Fitting a nanobody to an acidic, aromatic surface

The site considered here, on a bacterial DUF1830 domain-containing protein, mixes aromatic rings with acidic side chains. Rings favor being covered, while carboxylates are costly to take out of water without a polar partner, so a binder must satisfy both at close quarters. Every structure below is a model, and every effect on binding is predicted from those models rather than measured.

The target sequence is MISSFELWLETEEYETDLDVTDPCDNFCSIAVTLADGRRYAMNVWTFNFLPLARYDDNYDIREGQEPAKYVLPPDLFVERLDRATLETVIVDLLAKNLMNPNWLCQPD

The starting nanobody is QVKLQESGGGLVQPGGSLRLSCASSVPVFSLNFMGWYRQAPGKQRELVAGIMRFNRKAYADSVKGRFTISRDDAKNTVFLQMNSLTTEDTAVYYCNAHRFVSYEFGYYWGQGTQVTVSS

Here is the predicted structure of the unmutated complex.
Amino acid sequence: MISSFELWLETEEYETDLDVTDPCDNFCSIAVTLADGRRYAMNVWTFNFLPLARYDDNYDIREGQEPAKYVLPPDLFVERLDRATLETVIVDLLAKNLMNPNWLCQPD
Amino acid sequence: QVKLQESGGGLVQPGGSLRLSCASSVPVFSLNFMGWYRQAPGKQRELVAGIMRFNRKAYADSVKGRFTISRDDAKNTVFLQMNSLTTEDTAVYYCNAHRFVSYEFGYYWGQGTQVTVSS
């Protein structure tokens, strides 16, 4: 089936020799461009990434520091961060009119 | 606009060490990615090492165990410690950053610093 949108994934920009490739434990920014030219952008996490996001990424706190008391959420949670899963998710969001208007990229 | 300034390149003997620095004009914690690519004569530019958000790191297989990437948020600087250098590490090393602000991506490159590993 040919999609009616183009999907861009930030993680595909890094693809050669990444240490971390687990699609169930990841985060990514994505952009979705519809046929009419509307472009949505959003930050996406897997559900499994949420507990890891509590650590201060400026210092590798997973090795000895207490996790943060709060986390600012992404725009969207998904089970897996791979192209096939995201395409399925975007189709469902579009079909249900769940694309958040705040995700629309502003023309400059 | 993000400006990147590399330093620390030079000439070194095989088995030696160098440390590259890349200073950023914006806070490093605000970048989606900051890291190093390299390009040897006649070859394509390839990823060497990078730091992503949440302190996730990536290394090319050819440098794992020899190179270490780190960041210093107070100095807005990313470092690449290169140990056990071989002649195959000879290249121009470029700092690269990705930024996602206001739902828009930007990609920024430094000017490059030469690393030469030679007897």

Numbering is sequential along each chain, not by an antibody scheme. Each candidate is built on and compared with the reference, the best design so far.

We begin with tryptophan in place of Tyr103, a CDR3 residue resting on the target's Ala41 and Cys105. The predicted strength of binding persists. The larger ring lies against target Arg39, Cys105, Gln106 and Pro107 and hydrogen-bonds to the Gln106 backbone, but leaves Ala41. The added contacts bring no clear gain, and Tyr103 stays.

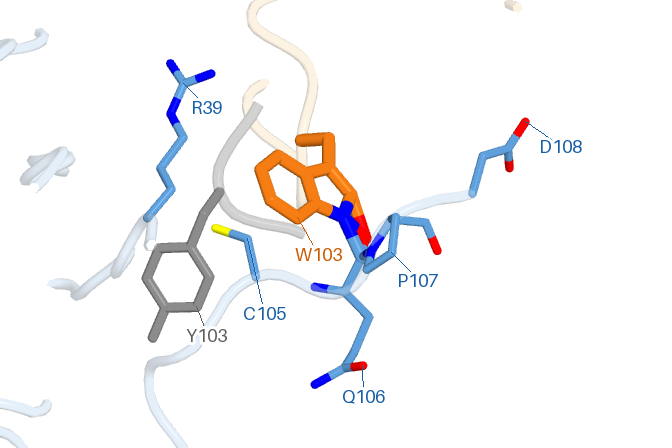
Tryptophan in place of Tyr103 near target Arg39 and Cys105 to Asp108, with the old binder overlaid on the new pose; in close-ups, old side chains are gray, new ones orange and target residues blue. These views use one predicted model apiece and draw its polar contacts as dashes; only those that persist from model to model count as bonds in the text.

Next come asparagine in place of Arg56, proline in place of Tyr103 and glutamine in place of Phe105. Arg56, in CDR2, forms a salt bridge with target Asp25, hydrogen-bonds to its backbone and to Asn26, and lies against Phe27 and Phe49. Phe105, in CDR3, covers target Trp8 and Glu10. Relative to the reference, this is a far poorer predicted binder. No reliable pose emerges, and the lost charge cannot be separated from the lost rings.

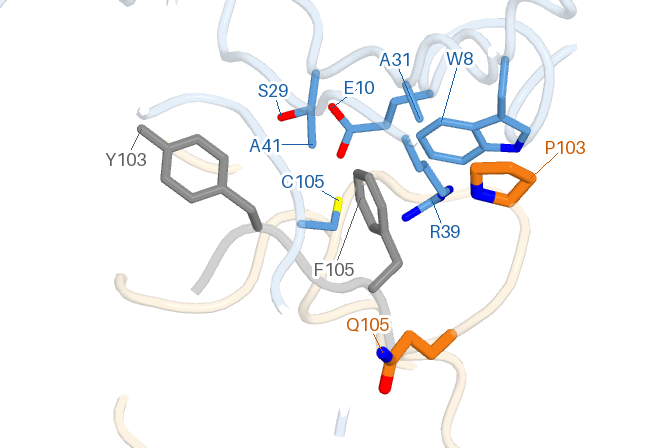
Gln105 and Pro103, overlaid on the earlier pose, near target Trp8, Glu10, Ala41 and Cys105.

Within CDR2, take methionine in place of Arg53, valine in place of Phe54 and valine in place of Ala58. Arg53 touches target Phe27, Ala58 touches Leu18, and Phe54 sits among Phe27, Trp45, Phe49 and Ala53. The computed verdict is a severely impaired binder, with no dependable placement. Valine may be too small for that aromatic cluster, though either companion mutation could contribute.

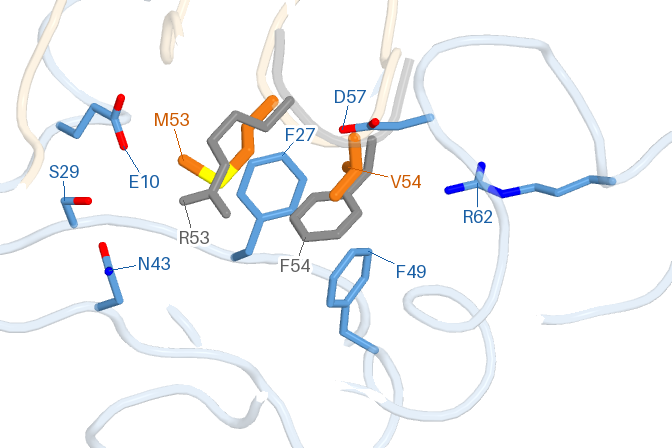
Val54 and Met53, overlaid on the earlier pose, near target Phe27, Phe49 and Asp57.

Consider aspartate in place of Tyr59, a CDR2 residue that only grazes target Asp17 and Asp19. Against the reference, the prediction comes out equivalent. The aspartate makes no lasting contact, suggesting that the ring contributes little. The reference is unchanged.

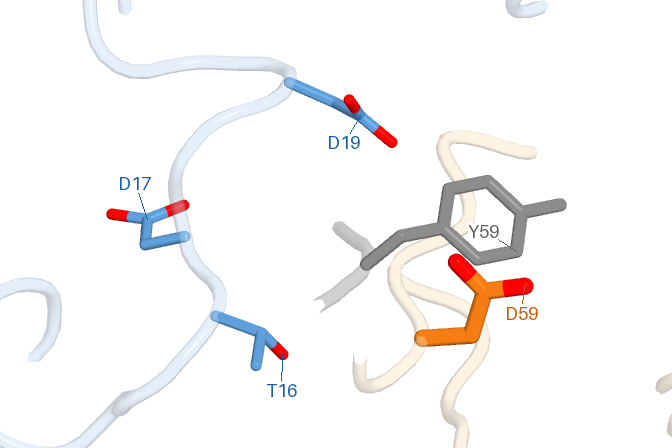
Aspartate in place of Tyr59, with target Thr16, Asp17 and Asp19.

Now combine glutamate in place of Phe54, arginine in place of His98 and isoleucine in place of Tyr107. Phe54 occupies the aromatic cluster, while in CDR3 His98 rests on target Tyr14 and Tyr107 brushes Trp8 and Glu13. What these mutations do to predicted binding is weaken it greatly. The pose is unresolved. A carboxylate among hydrophobic rings is a plausible cause, although it is not tested alone.

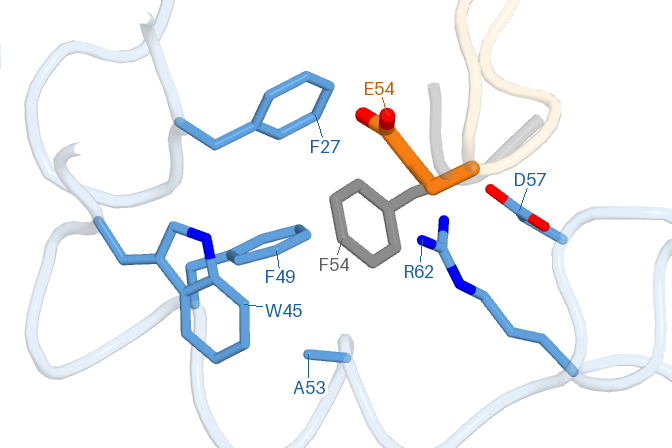
Glu54, overlaid on the earlier pose, near target Phe27, Trp45, Phe49 and Ala53.

Another candidate has isoleucine in place of Arg53, tyrosine in place of Glu104 and glycine in place of Tyr107. Arg53 touches target Phe27, Glu104 in CDR3 has no regular partner, and Tyr107 meets the target only lightly. If these mutations are made, binding is likely to be far poorer. The model finds no convincing pose, and the modest original contacts do not explain so large a loss.

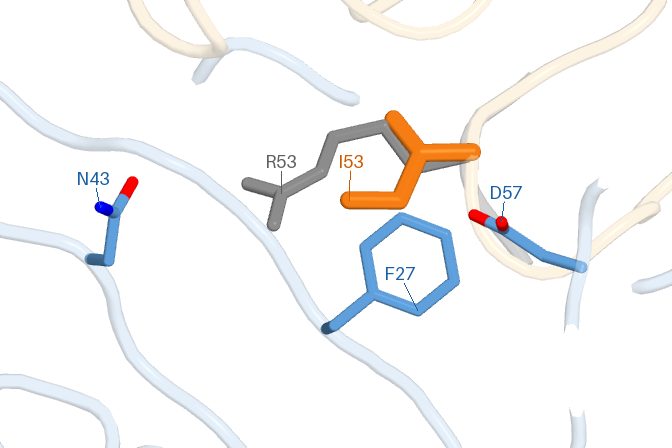
Ile53, overlaid on the earlier pose, near target Phe27, Asn43 and Asp57.

Turn to lysine in place of Asn32, asparagine in place of Arg53 and histidine in place of Glu104. Asn32, in CDR1, nestles against target Glu10 and hydrogen-bonds to it; the other two positions start as before. For this variant, the predicted strength of binding shrinks sharply. Without a trustworthy pose, this candidate cannot tell us which mutation matters.

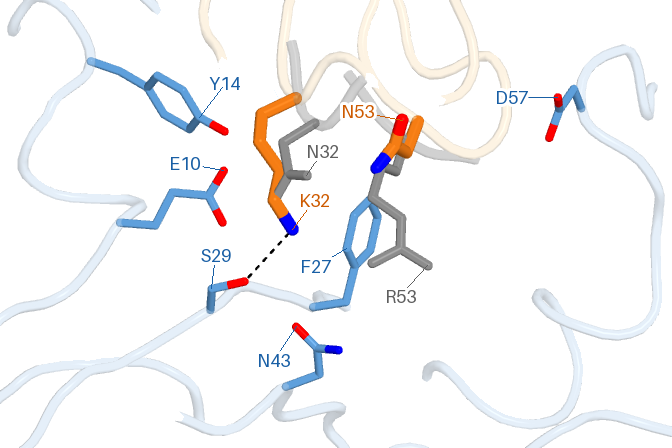
Lys32 and Asn53, with target Glu10, Tyr14, Phe27 and Asn43.

Take lysine in place of Asn32 by itself, again changing the partner of target Glu10. Relative to the reference, it makes the nanobody a far poorer predicted binder, with no settled pose. This mutation is thus enough to account for the preceding result. A nearby carboxylate does not guarantee a salt bridge, and lysine may simply be too long for a place that suits a short amide.

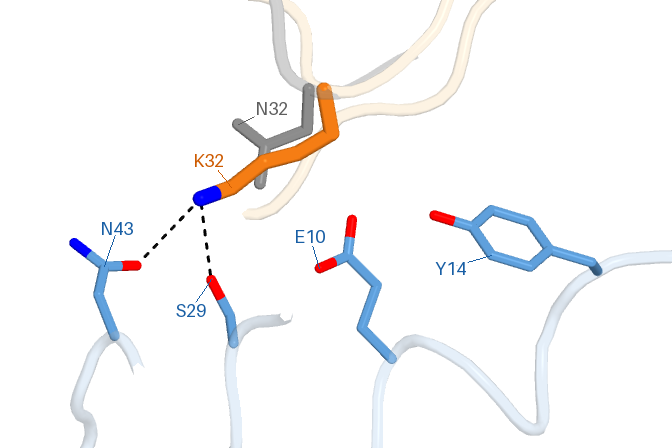
Lysine in place of Asn32, with target Glu10, Tyr14, Ser29 and Asn43.

We next have leucine in place of Arg53, lysine in place of Arg56 and histidine in place of Phe100. Both arginines touch target Phe27, Arg56 also pairs with Asp25, and Phe100, in CDR3, covers strand residues Ser29 and Ala41. The computed verdict is an impaired binder, and its pose is uncertain. Lysine keeps the charge but lacks arginine's flat, hydrogen-bonding guanidinium group, which is one possible reason among the three changes.

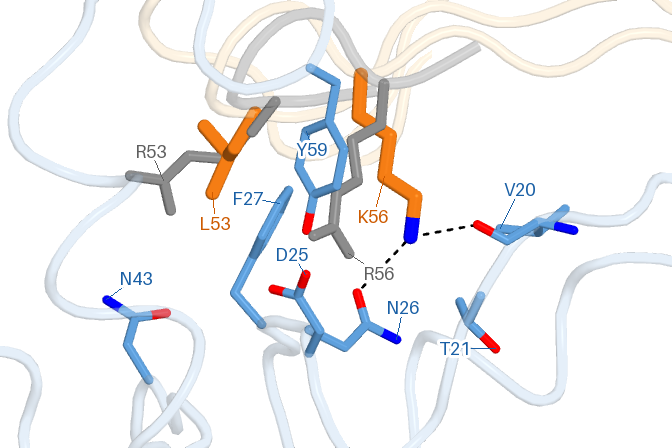
Lys56 and Leu53, with target Asp25, Asn26 and Phe27.

Consider arginine in place of Met52, proline in place of Ser102 and tryptophan in place of Tyr107. Met52, in CDR2, lies against target Tyr14 and Phe27, while in CDR3 Ser102 has no stable contact and Tyr107 only slight ones. Against the reference, the prediction comes out better, and all three mutations are carried forward.

Arg52 still touches both rings, but adds a salt bridge to target Glu10 and hydrogen bonds to Asn26 and the Phe27 backbone, while binder Arg56 gives up its bond to Asn26. Pro102 meets target Cys105, and Trp107 lies on Glu13 and Tyr14. Arginine seems well suited here because it can both cover rings and pair with an acid, but the gain belongs to the set.

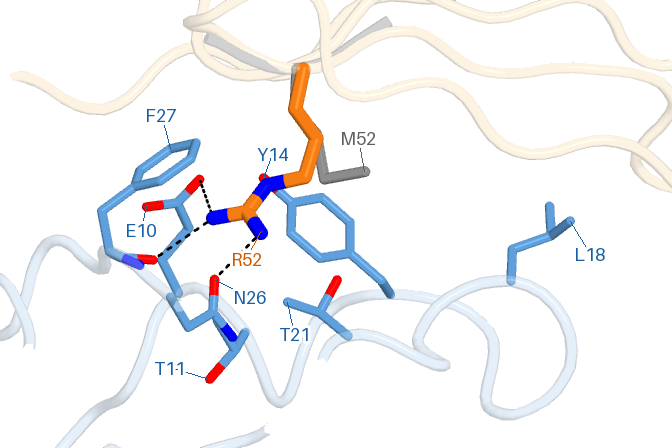
Arginine in place of Met52, with target Glu10, Tyr14, Asn26 and Phe27.

On this reference, try serine in place of Arg53, leucine in place of Phe54 and lysine in place of Tyr59. Arg53 touches target Phe27, Phe54 fills the aromatic cluster, and Tyr59 now has no steady partner. Their predicted effect on binding is to weaken it. Ser53 still touches Phe27 and Lys59 finds nothing, while Leu54 keeps Trp45 and Phe49 but loses Phe27 and Ala53. The pose shifts, separating binder Asn32 from target Glu10 and breaking Arg56's salt bridge to Asp25. A poorer fit in the cluster may therefore unsettle other contacts.

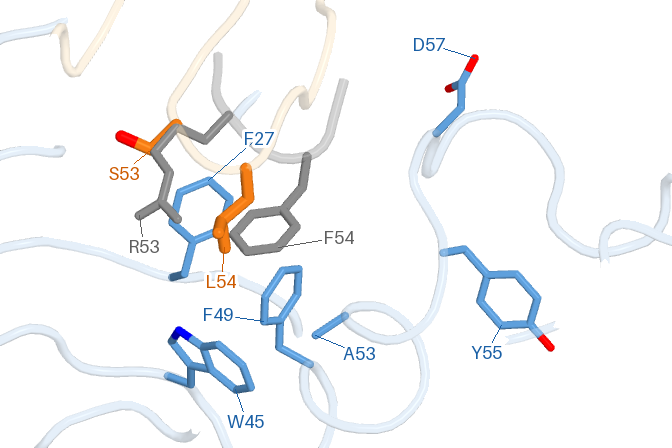
Leu54 and Ser53, with target Phe27, Trp45, Phe49 and Ala53.

Next are methionine in place of Phe33, serine in place of Arg52 and tryptophan in place of Arg56. Phe33, in CDR1, rests on target Tyr14, and the arginines pair with Glu10 and Asp25 respectively. With these mutations, binding is likely to be much poorer. No credible pose remains, plausibly because both acids lose their partners along with a change in ring packing.

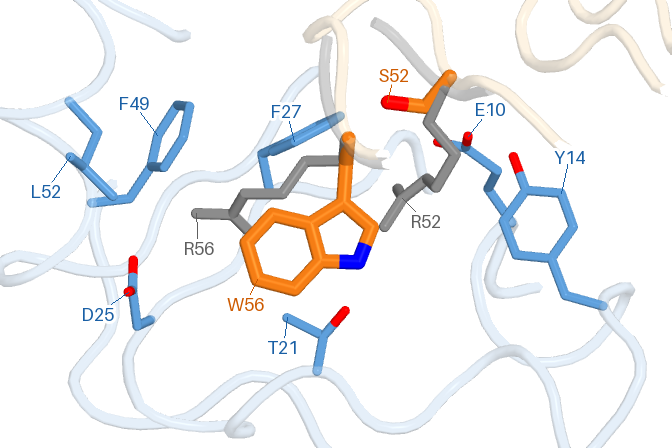
Trp56 and Ser52, overlaid on the earlier pose, near target Glu10, Tyr14, Asp25 and Phe27.

Glycine in place of Ala58 removes a methyl group that touches target Leu18. For this variant, the predicted strength of binding grows, and Gly58 joins the reference. It only skims Leu18, while the binder's framework Leu47 gains contact with target Asp17. Extra room or backbone freedom may let the surfaces settle together, which would also fit the earlier loss in the candidate carrying valine here.

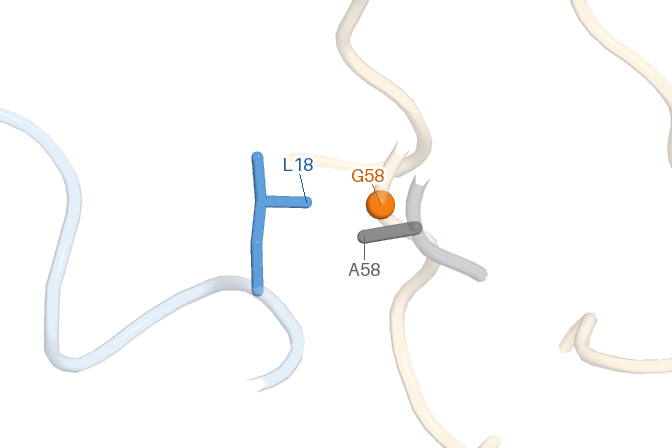
Glycine in place of Ala58, with target Leu18.

Now take glutamate in place of Phe33, phenylalanine in place of Arg52 and tyrosine in place of Phe100. Phe33 touches target Tyr14, Arg52 holds its polar network around Glu10, and Phe100 now spans Trp8, Ser29, Ile30, Ala31 and Ala41. Relative to the reference, this is a far poorer predicted binder, whose placement is unreliable. Adding an acid and removing a base probably both suit this acidic surface badly.

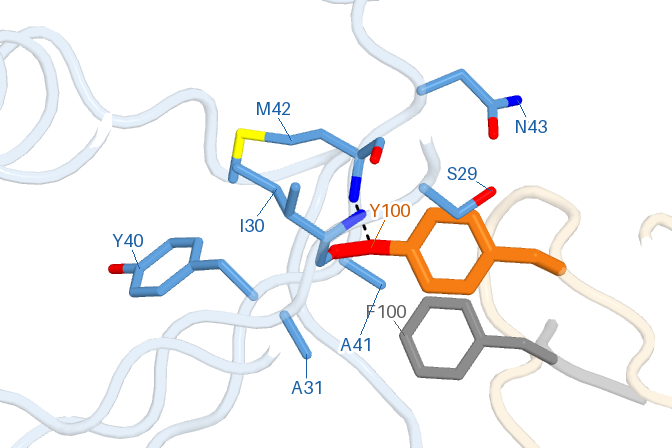
Tyrosine in place of Phe100, with target Ser29, Ile30, Ala31 and Ala41.

Another combination is proline in place of Arg53, glutamine in place of His98 and tyrosine in place of Phe100. Arg53 touches target Phe27, His98 now touches Trp8, and Phe100 covers the strands. The computed verdict is an impaired binder. Pro53 meets target Phe27 and Asp57, and Gln98 only brushes Glu13 and Tyr14. Tyr100 lies on Trp8 and Glu10, away from Ser29 and Ala41, and binder Arg52 loses a hydrogen bond to Tyr14. The hydroxyl may fit poorly against the strands, although tyrosine is never tested alone.

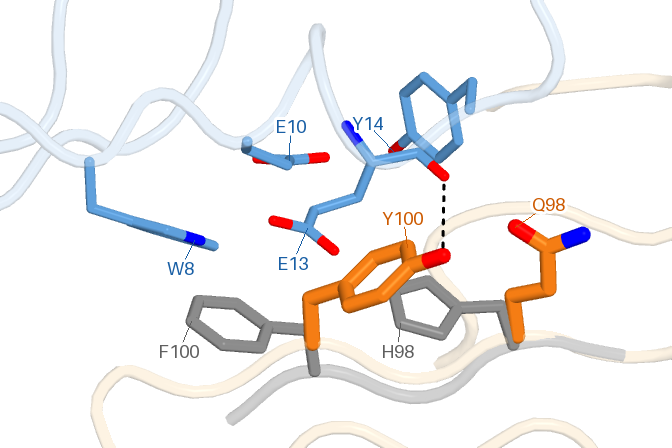
Tyr100 and Gln98 near target Trp8, Glu10, Glu13 and Tyr14, with the old binder overlaid on the new pose.

Consider glycine in place of Tyr59, arginine in place of His98 and isoleucine in place of Tyr103. Tyr59 grazes target Leu18 and Asp19, His98 touches Trp8, and Tyr103 rests on Gln106. Against the reference, the prediction comes out better, and all three are kept.

Gly59 makes a backbone-to-backbone hydrogen bond with target Asp17. Arg98 lies on Tyr14, hydrogen-bonds to the Glu13 backbone and forms a salt bridge with Glu15, which also gains a hydrogen bond from the binder's framework Tyr37. Ile103 has only faint contact with target Arg39 and Gln106. Better pairing along this acidic stretch is a likely reason, though no mutation is isolated. Arg98 also appeared in the much poorer candidate with Glu54, so its value may depend on the rest of the interface.

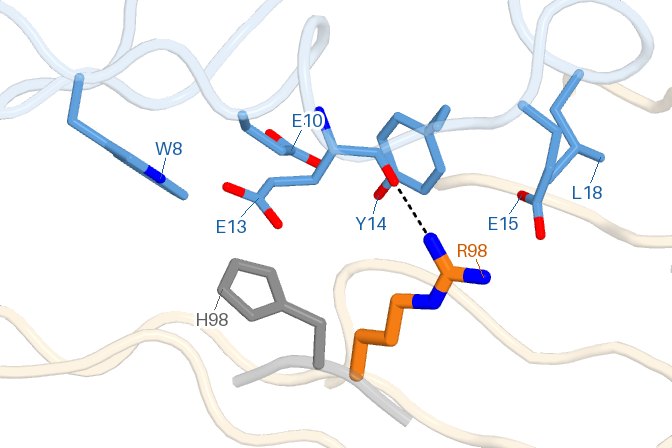
Arginine in place of His98, with target Glu13, Tyr14 and Glu15.

This candidate is the best overall. It carries Arg52, Gly58, Gly59, Arg98, Pro102, Ile103 and Trp107, and is predicted to bind far better than the start, with moderate confidence in the modelled interface.

Its sequence is QVKLQESGGGLVQPGGSLRLSCASSVPVFSLNFMGWYRQAPGKQRELVAGIRRFNRKGGADSVKGRFTISRDDAKNTVFLQMNSLTTEDTAVYYCNARRFVPIEFGWYWGQGTQVTVSS

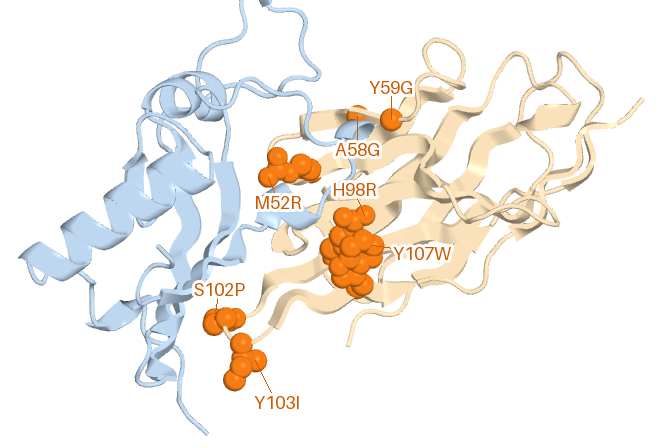
The whole final complex, with the target pale blue, the binder pale orange and side chains that differ from the start as orange spheres.

For this target, the predictions favor aromatic packing joined to well-placed arginines. Binder Phe54 fills the cluster around target Phe27, Trp45 and Phe49, Phe33 covers Tyr14, and Phe100 and Phe105 cover the region around Trp8. Binder arginines at 52, 56 and 98 pair with target Glu10, Asp25 and Glu15 while also lying against rings. Glycines at 58 and 59 suit the approach to target Asp17 and Leu18, whereas position 103 accepts varied large side chains.

The clearest thing to avoid is lysine at binder position 32, where asparagine serves. On the evidence of combined mutations only, the predictions also disfavor smaller or acidic residues at 33 and 54, tyrosine or histidine at 100, and giving up the arginines at 52, 53 and 56.